# Changing a nanobody's interface with shikimate kinase

The target was shikimate kinase from a Bacteroidia bacterium, an enzyme of the pathway that makes aromatic amino acids.

Target sequence: MRIYLIGYMGAGKSVLGRELALKMGFDFIDLDQMVELQKNQTISSIFETHGEATFREFEKEALLQTANLENTIISTGGGAPCFSDNINWMNENGLTVFLKVSLGKLFHRLTLSKKDRPLIKDKPDLDLMEFMIENLIQREEYYSKAKLVCEDDNLTSEMLFSIIQKETDYSK

The site was largely helical. One side ran through target Phe47, Glu48 and Glu52, and the other through Asp127, Phe131, Glu134 and Gln138, with loop residues such as Tyr8, Met9 and Ile120 also taking part. The binder was a nanobody that met this surface with all three of its CDR loops and its N-terminus.

Starting binder: EVQLVESGGGLVQAGGSLGLSCSASGLFISTSRMGWYRQAPGKQREFVARIGILGSIKYADTVKGRFTISRDNAKNTVYLQMNSLKPEDTAVYYCSSLTSLFLEYWGQGTLVTVSS

Predicted complex (target, then binder):
């Protein structure tokens, strides 16, 4: 079984994904880290030096390679479902789970990490919120195509595991 | 390589009009917020206008009603139409992009000089 976690930046895909993998006895893969390892570059460096189109090609290549994995939780970058028919491919090749977190919580998490994202650290908070709203509206079309939608700001790995067990009749 | 290239700057008389363009390469403006900033000699860079991913528009109060931002996603180009120009509008005008990866890019700027 393959599980794809999708959602906006700050939705907790990697943290919940690792915890869920541990509970299920599954492997965990972060798709962005997979791209970075394969290209020996950070995502931002790939984007800056090769451009957005090339980054999306590398992202798709990495995604398609996950078809060879079993019993694996894959955390995807926030844009991955939105390009190259990727959401439909993920739906055909695994269980998609949209971690739907409120805008307020996403904004809070992103502002706490501004120190680690120097390109956004000096922007006014209201200006950033407006950008996030438009970005999320544009992406909602793709995220809502997930097989499972988990809308809970306080979602735990225990709760997510219970939801997945019910949907798939999975028992470990 | 990601690049933003401004063009259309020059000398214009007060009350005149000028159109700027910003050609983007290496990024998709259709998934970015695009903007214009300006820097007069001896002053800090200041906001002029922006256009969001879904077409939301904001102007600085000092240019509202005189300037119009627009974009053409097919040409990957952003425009700033400047009407009723004043000597106070004299500055280097910079194009900016904020991508959905939260990466920010700037052009090299184009000089606009408004003579009285």
């Amino acid at each position: 079984m393959r599980i794809y976690l999708i959602g906006y930046m700050g939705a907790g895909k990697s943290v919940l994904g690792r915890e869920l993998a541990l509970k299920m006895g599954f492997d965990f893969i972060d798709l962005d880290q997979m791209v970075e390892l394969q290209k020996n570059q950070t995502i931002s460096s790939i984007f800056e030096t090769h451009g957005e189109a090339t980054f999306r090609e590398f992202e798709k290549e990495a995604l398609l390679q996950t078809a060879n994995l079993e019993n694996t939780i894959i955390s995807t970058g926030g844009g991955a479902p939105c390009f190259s028919d990727n959401i439909n491919w993920m739906n055909e090749n695994g269980l998609t789970v949209f971690l739907k977190v409120s805008l307020g919580k996403l904004f809070h998490r992103l502002t706490l990490s501004k120190k680690d994202r120097p390109l956004i650290k000096d922007k006014p908070d209201l200006d950033l919120m407006e950008f996030m709203i438009e970005n999320l509206i544009q992406r909602e079309e793709y995220y809502s195509k997930a097989k499972l939608v988990c809308e809970d700001d306080n979602l735990t790995s225990e709760m997510l595991f219970s939801i997945i067990q019910k949907e798939t009749d999975y028992s470990k | 390589e990601v690049q933003l290239v401004e063009s259309g700057g020059g000398l214009v008389q007060a009350g005149g009009s000028l159109g700027l363009s910003c050609s983007a390469s290496g990024l998709f403006i259709s998934t970015s917020r695009m903007g214009w900033y300006r820097q007069a000699p001896g002053k800090q860079r200041e906001f002029v206008a922006r256009i969001g991913i879904l077409g939301s528009i904001k102007y600085a109060d000092t240019v509202k009603g005189r300037f119009t931002i627009s974009r053409d996603n097919a040409k990957n180009t952003v425009y700033l139409q400047m009407n009723s120009l004043k000597p106070e509008d004299t500055a280097v005008y910079y194009c900016s992009s904020l991508t959905s990866l939260f990466l920010e890019y700037w052009g090299q700027g184009t000089l606009v000089t408004v003579s009285s």

Nothing was measured in the laboratory; every structure and outcome was computed. Each variant was made from the best design so far, the incumbent, and compared with it. All changes were in the binder, and numbering is sequential along each chain rather than by an antibody scheme.

## 1. I53F

Following I53F, the complex showed impaired predicted binding. In CDR2, Ile53 had rested against target Phe131, Asn135 and Gln138, with its backbone hydrogen-bonded to Glu134. Phenylalanine kept the packing but lost that bond, and binder Ser30 lost its backbone bond to target Gln138. The ring may have been too bulky to leave the loops in place.

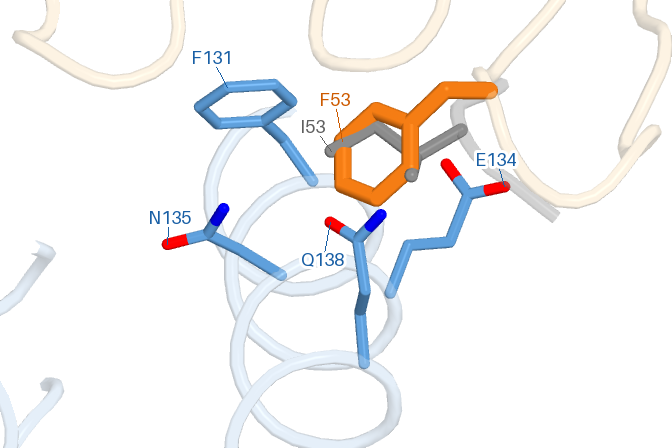
I53F beside target Phe131, Glu134, Asn135 and Gln138, with the old side chain in gray, the new one in orange and target residues in blue. In every panel, a dashed line is a polar contact in that particular model; the text goes by what most predictions agree on, which may be fewer bonds.

## 2. R50Y/I53V/L103Q

Next to the incumbent, R50Y/I53V/L103Q was predicted to bind far worse, and no reliable pose emerged. The changes removed the salt bridges from CDR2 Arg50 to target Asp127 and Glu130, shortened Ile53, and put an amide where CDR3 Leu103 had lain against target Ser44 and Phe47. Any of these could have contributed.

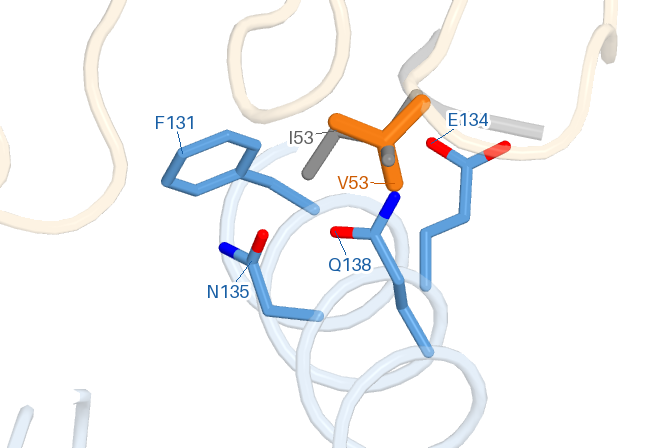
I53V with target Phe131, Glu134, Asn135 and Gln138.

## 3. I53N/S56K

In our computational screen, I53N/S56K was predicted to weaken binding severely. Asparagine put a polar group against target Phe131, while lysine replaced a CDR2 serine whose backbone and side chain had both bonded to target Glu134. A positive charge might seem suited to that acidic neighborhood, but the pose was too uncertain to show any pairing.

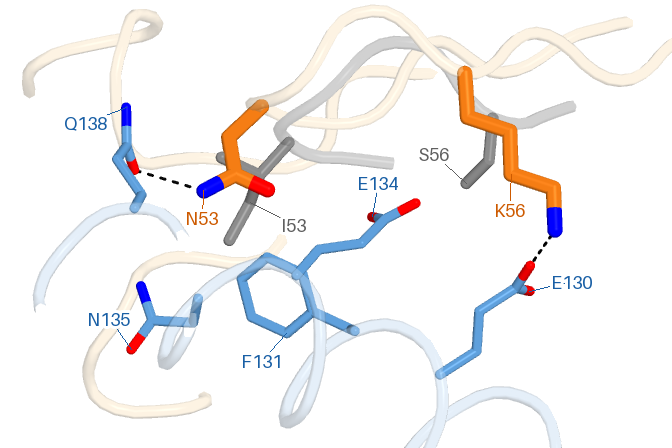
I53N/S56K near target Glu130, Phe131, Glu134, Asn135 and Gln138.

## 4. G52S

The G52S change compromised predicted affinity. Gly52 in CDR2 had only grazed target Glu134, and serine formed a hydrogen bond to it. However, binder Leu54 and Ser56 each lost a bond to that same glutamate, and Arg33 lost its bond to the backbone of target Asp127. The new bond apparently did not repay those it displaced.

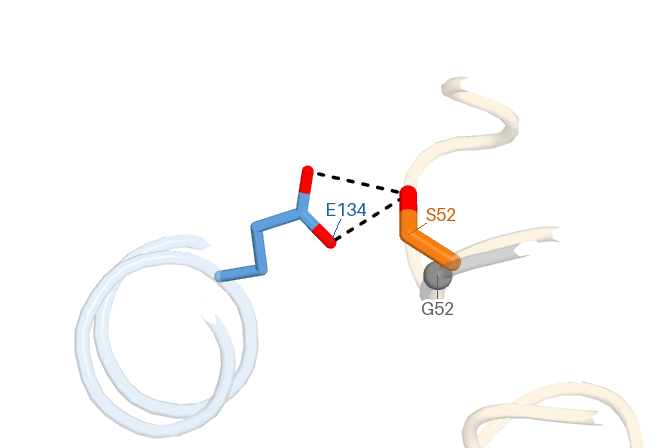
G52S next to target Glu134.

## 5. L54Q/S100L/F102Y

With L54Q/S100L/F102Y applied, binding was expected to fall sharply, and the binder could not be placed with confidence. Glutamine replaced a CDR2 leucine that had leaned on target Glu134 and Ile137. In CDR3, leucine replaced a serine near target Arg56 and Arg139, and Phe102 gained a hydroxyl within a largely nonpolar target pocket. Each was a plausible polarity mismatch, though none was tested alone.

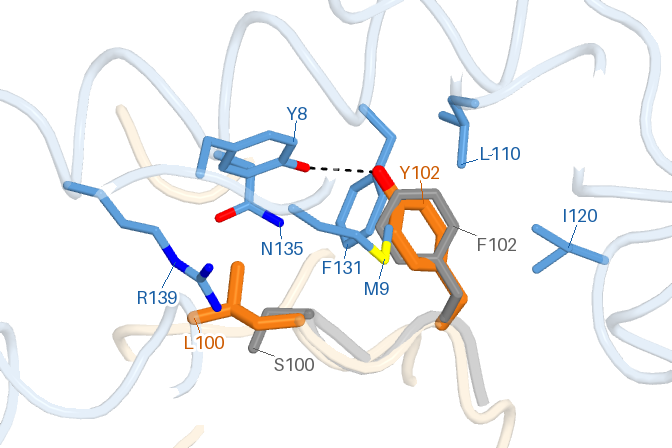
F102Y and S100L among target Tyr8, Met9, Leu110, Ile120, Phe131, Asn135 and Arg139.

## 6. S30Y/L98I/L103P

Following S30Y/L98I/L103P, modelled binding was greatly impaired, with no dependable pose. Ser30 in CDR1 had made a backbone bond to target Gln138, while CDR3 Leu98 and Leu103 had covered target Phe131 and Phe47, respectively. Proline restricts the backbone and may have distorted CDR3, but the larger tyrosine and the differently branched isoleucine were also possible causes.

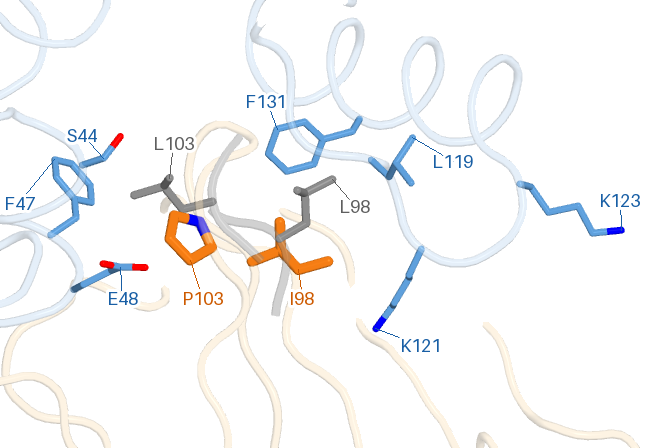
L103P and L98I with target Ser44, Phe47, Leu119, Lys123 and Phe131.

## 7. F102K

Compared with the incumbent, F102K was predicted to bind far worse. Phe102 had sat in a pocket lined by target Tyr8, Met9, Leu110, Ile120, Leu128, Phe131 and Met132. This change alone left the complex without a credible pose. Burying a charge among nonpolar side chains is costly, and the result suggested that this ring anchored CDR3.

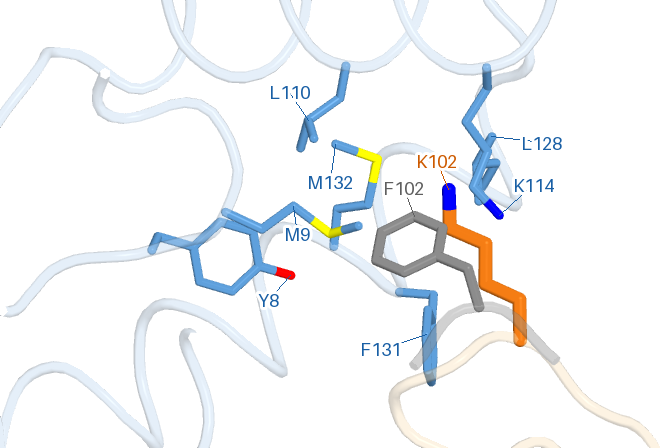
F102K amid target Tyr8, Met9, Leu110, Leu128, Phe131 and Met132.

## 8. G52L/L103V

Our screen predicted that G52L/L103V would weaken binding. Leu52 gained packing against target Glu130, Phe131 and Glu134, but the shorter Val103 lost target Phe47 and only brushed Ser44. Binder Val2 and Leu27 also came away from Phe47. Uncovering that ring may have outweighed the gain in CDR2, although the two effects were not separated.

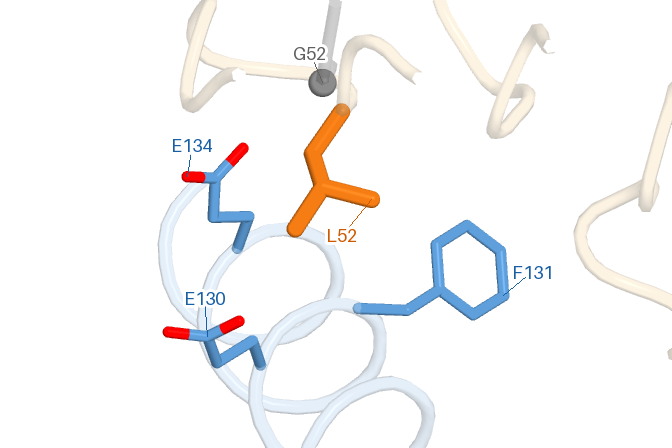
G52L against target Glu130, Phe131 and Glu134.

## 9. S100T

The S100T change left predicted affinity about the same, and the incumbent stayed. Ser100 had made only glancing contact with target Arg56, Phe131, Asn135 and Arg139. Threonine packed on Asn135 and hydrogen-bonded to Arg139. The position evidently had room for a methyl group, but the added contacts brought no clear benefit.

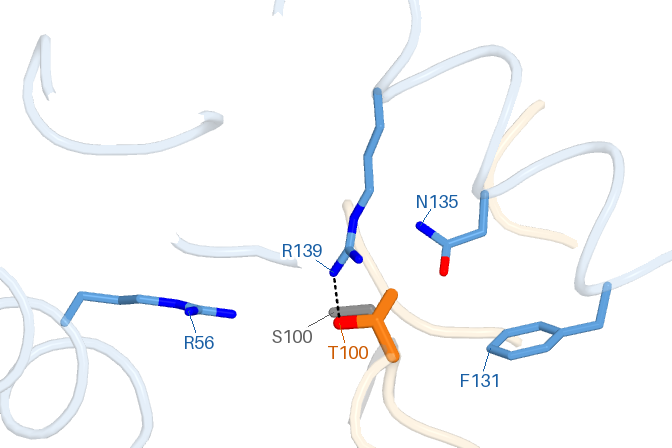
S100T with target Arg56, Phe131, Asn135 and Arg139.

## 10. T31N

With T31N applied, predicted binding was enhanced, and this variant became the incumbent. Thr31 in CDR1 had scarcely reached target Glu52, Phe83 and Gln138. Asparagine hydrogen-bonded to Glu52 and packed against Phe83. Its amide extends farther than the threonine hydroxyl, which probably let it reach the carboxylate from a previously underused position.

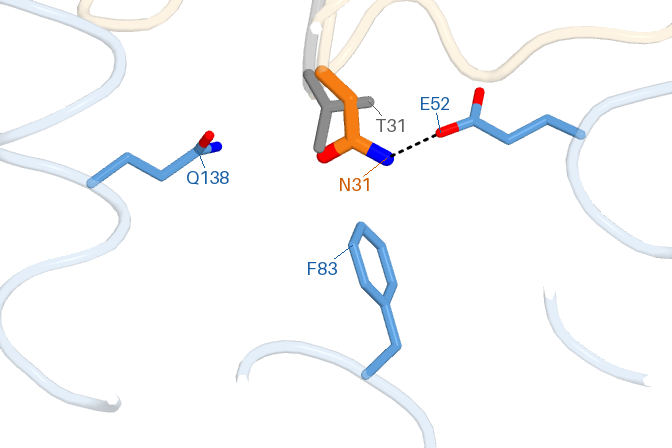
T31N near target Glu52, Phe83 and Gln138.

## 11. L27N/S30T/L54Q

Following L27N/S30T/L54Q, the complex showed much poorer predicted binding and no trustworthy pose. CDR1 Leu27 had packed on target Phe47 and CDR2 Leu54 on target Ile137, and both became polar amides. Ser30, by then only just touching target Gln138, changed conservatively. Loss of nonpolar contact on both sides of the site seemed the likelier explanation.

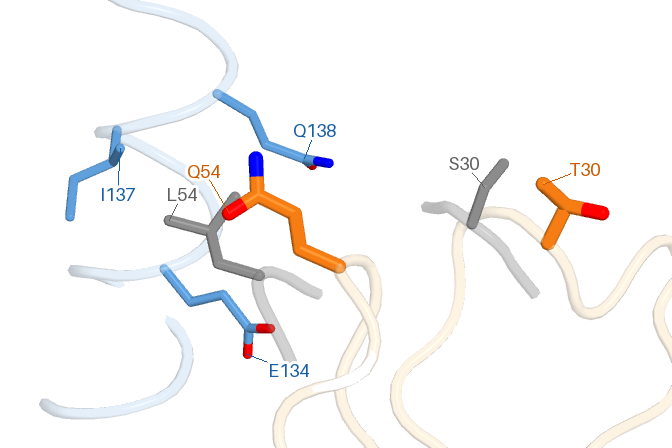
L54Q and S30T with target Glu134, Ile137 and Gln138.

## 12. F28P/T99I/L101F

Set against the incumbent, F28P/T99I/L101F bound far worse in the prediction, and the pose shifted. Pro28 in CDR1, lacking a backbone NH, lost the hydrogen bond to target Glu52. In CDR3, Ile99 barely met target Phe47, which threonine had packed against. Phe101 left target Phe47 and Phe55 for a patch including Phe107, Leu110 and Ile120. These new contacts apparently could not replace the original arrangement around Phe47.

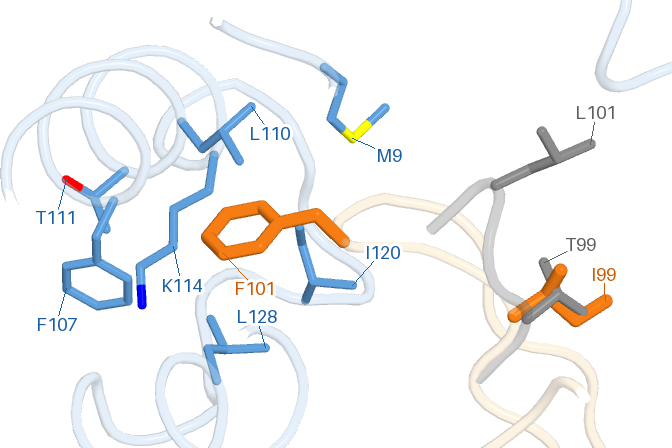
L101F and T99I, with the old binder laid onto the new pose, near target Met9, Phe107, Leu110, Lys114, Ile120 and Leu128.

## 13. F28Y/L98Q

In the screen, F28Y/L98Q was predicted to weaken binding greatly. Phe28 had packed on target Glu52 and Ala53, whereas tyrosine held no stable contact. Gln98 still lay against target Phe131, though with a polar side chain. The pose moved, and binder Glu1 and Val2 lost their backbone bonds to target Thr49 and Glu48. The contacts did not reveal which change caused the move.

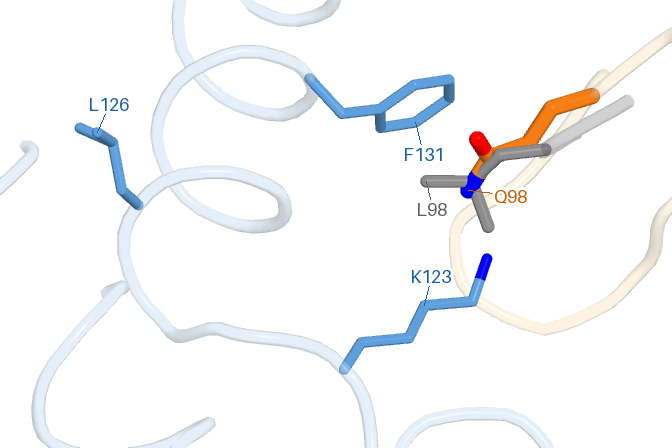
L98Q beside target Lys123, Leu126 and Phe131.

## 14. I53L

The I53L change spared predicted affinity, with no clear gain, so it was not kept. Leucine retained the packing on target Phe131, Asn135 and Gln138 and the backbone bond to Glu134, while neighboring binder Leu54 picked up target Gln138. Given the result with phenylalanine, position 53 appeared to suit a medium-sized aliphatic side chain.

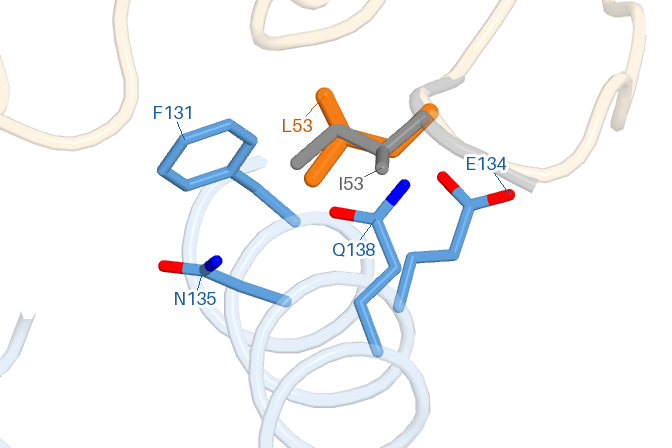
I53L with target Phe131, Glu134, Asn135 and Gln138.

## 15. R33M/S100D

With R33M/S100D applied, binding was computed to improve, and both changes joined Asn31 in the incumbent. Met33 in CDR1 gave up arginine's bond to the backbone of target Asp127 but kept its packing on Phe131. Where Ser100 had by then been hydrogen-bonding to target Arg139, aspartate formed salt bridges with both Arg56 and Arg139. That pairing plausibly outweighed repulsion from nearby target Glu52, although methionine may also have helped.

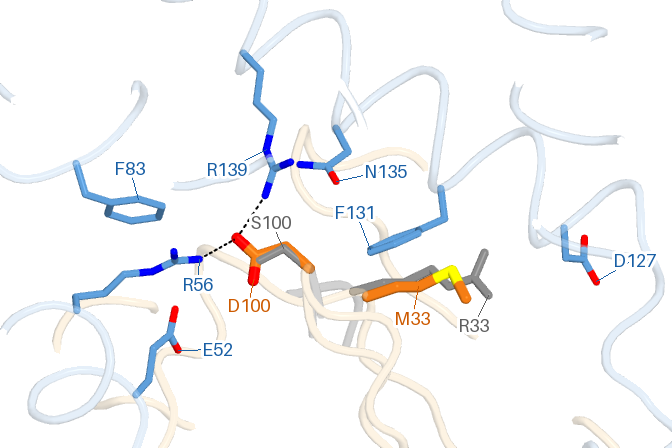
S100D and R33M among target Glu52, Arg56, Asp127, Phe131 and Arg139.

## 16. S30P/S56D/L103R

Following S30P/S56D/L103R, predicted binding dropped steeply. Pro30, like serine, hardly touched target Gln138. Asp56 replaced hydrogen bonds to target Glu134 with a like charge beside it, and binder Leu54 lost its backbone bond there too. Arg103 no longer covered target Phe47. Repulsion on one side and lost packing on the other probably both counted.

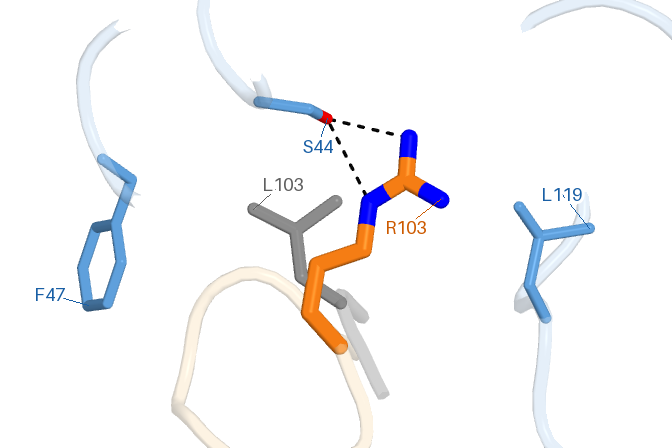
L103R near target Ser44, Phe47 and Leu119.

## 17. G52L/I53L/F102W

Next to the incumbent, G52L/I53L/F102W was predicted to bind better, and all three changes were carried forward. Trp102 kept the nonpolar pocket filled, reached target Ile120 and hydrogen-bonded to target Tyr8. Leu52 packed on target Glu130, Phe131 and Glu134, with Leu53 alongside. Binder Arg45 gained a salt bridge to target Asp122, while Ser56 lost its bonds to Glu134.

Because I53L alone had been neutral, tryptophan and Leu52 were the likelier contributors, but neither was isolated. The result also suggested that L103V had been the liability in variant 8.

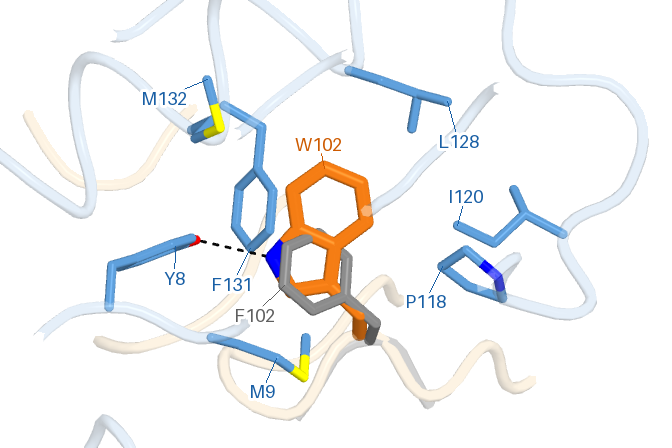
F102W among target Tyr8, Met9, Ile120, Leu128, Phe131 and Met132.

## 18. L52R/L54R/S56Y

Our screen predicted much weaker binding for L52R/L54R/S56Y. Arg52 kept leucine's packing and formed salt bridges with target Asp127, Glu130 and Glu134, but binder Arg50 lost its own bridge to Glu130. Arg54 surrendered the backbone bond to Glu134 and the packing on target Ile137 and Gln138, and Tyr56 added little. The arginines may have competed for the same acids while CDR2 lost its close fit.

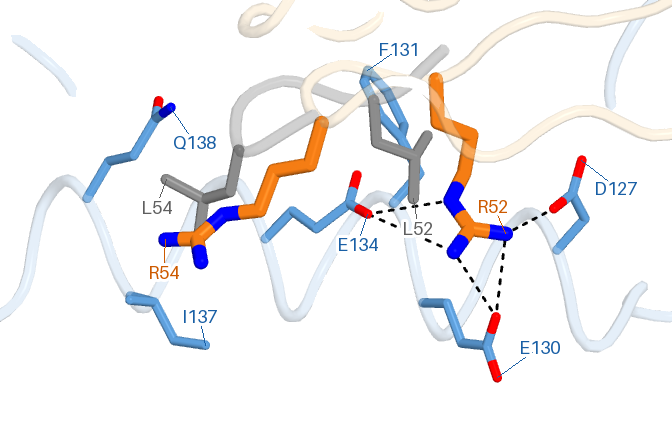
L52R and L54R with target Asp127, Glu130, Phe131, Glu134, Ile137 and Gln138.

## The final design

Variant 17 was the best overall, carrying T31N/R33M/G52L/I53L/S100D/F102W. Its modelled interface was confident, and it was predicted to bind far better than the starting nanobody.

Final binder: EVQLVESGGGLVQAGGSLGLSCSASGLFISNSMMGWYRQAPGKQREFVARILLLGSIKYADTVKGRFTISRDNAKNTVYLQMNSLKPEDTAVYYCSSLTDLWLEYWGQGTLVTVSS

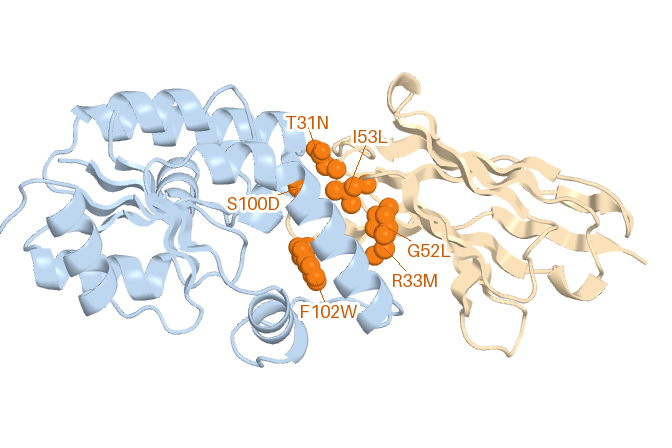
The whole final complex, with the target in pale blue, the binder in pale orange and side chains that differ from the start as orange spheres.

## What the predictions favored

The predictions favored a large aromatic residue at binder position 102, filling the pocket around target Met9, Leu110 and Leu128; tryptophan could also bond to Tyr8. They favored keeping target Phe47 covered by binder Val2, Leu27, Thr99, Leu101, Leu103 and Tyr105. Along the helix bearing target Phe131 and Ile137, the best design used aliphatic side chains: binder Met33, Leu52, Leu53, Leu54 and Leu98.

Polar groups did best with well-placed partners. Binder Asn31 bonded to target Glu52, Asp100 paired with target Arg56 and Arg139, and Arg50 bridged target Asp127 and Glu130. Backbone bonds from binder Phe28 to target Glu52, and from positions 53 and 54 to target Glu134, also persisted.

Single changes argued against lysine at binder position 102, phenylalanine at 53 and serine at 52. Combined changes argued, less firmly, against polar replacements for the interface leucines, prolines in the loops, an acid beside target Glu134 and extra arginines in CDR2. New contacts tended to help when the existing packing and backbone bonds largely survived.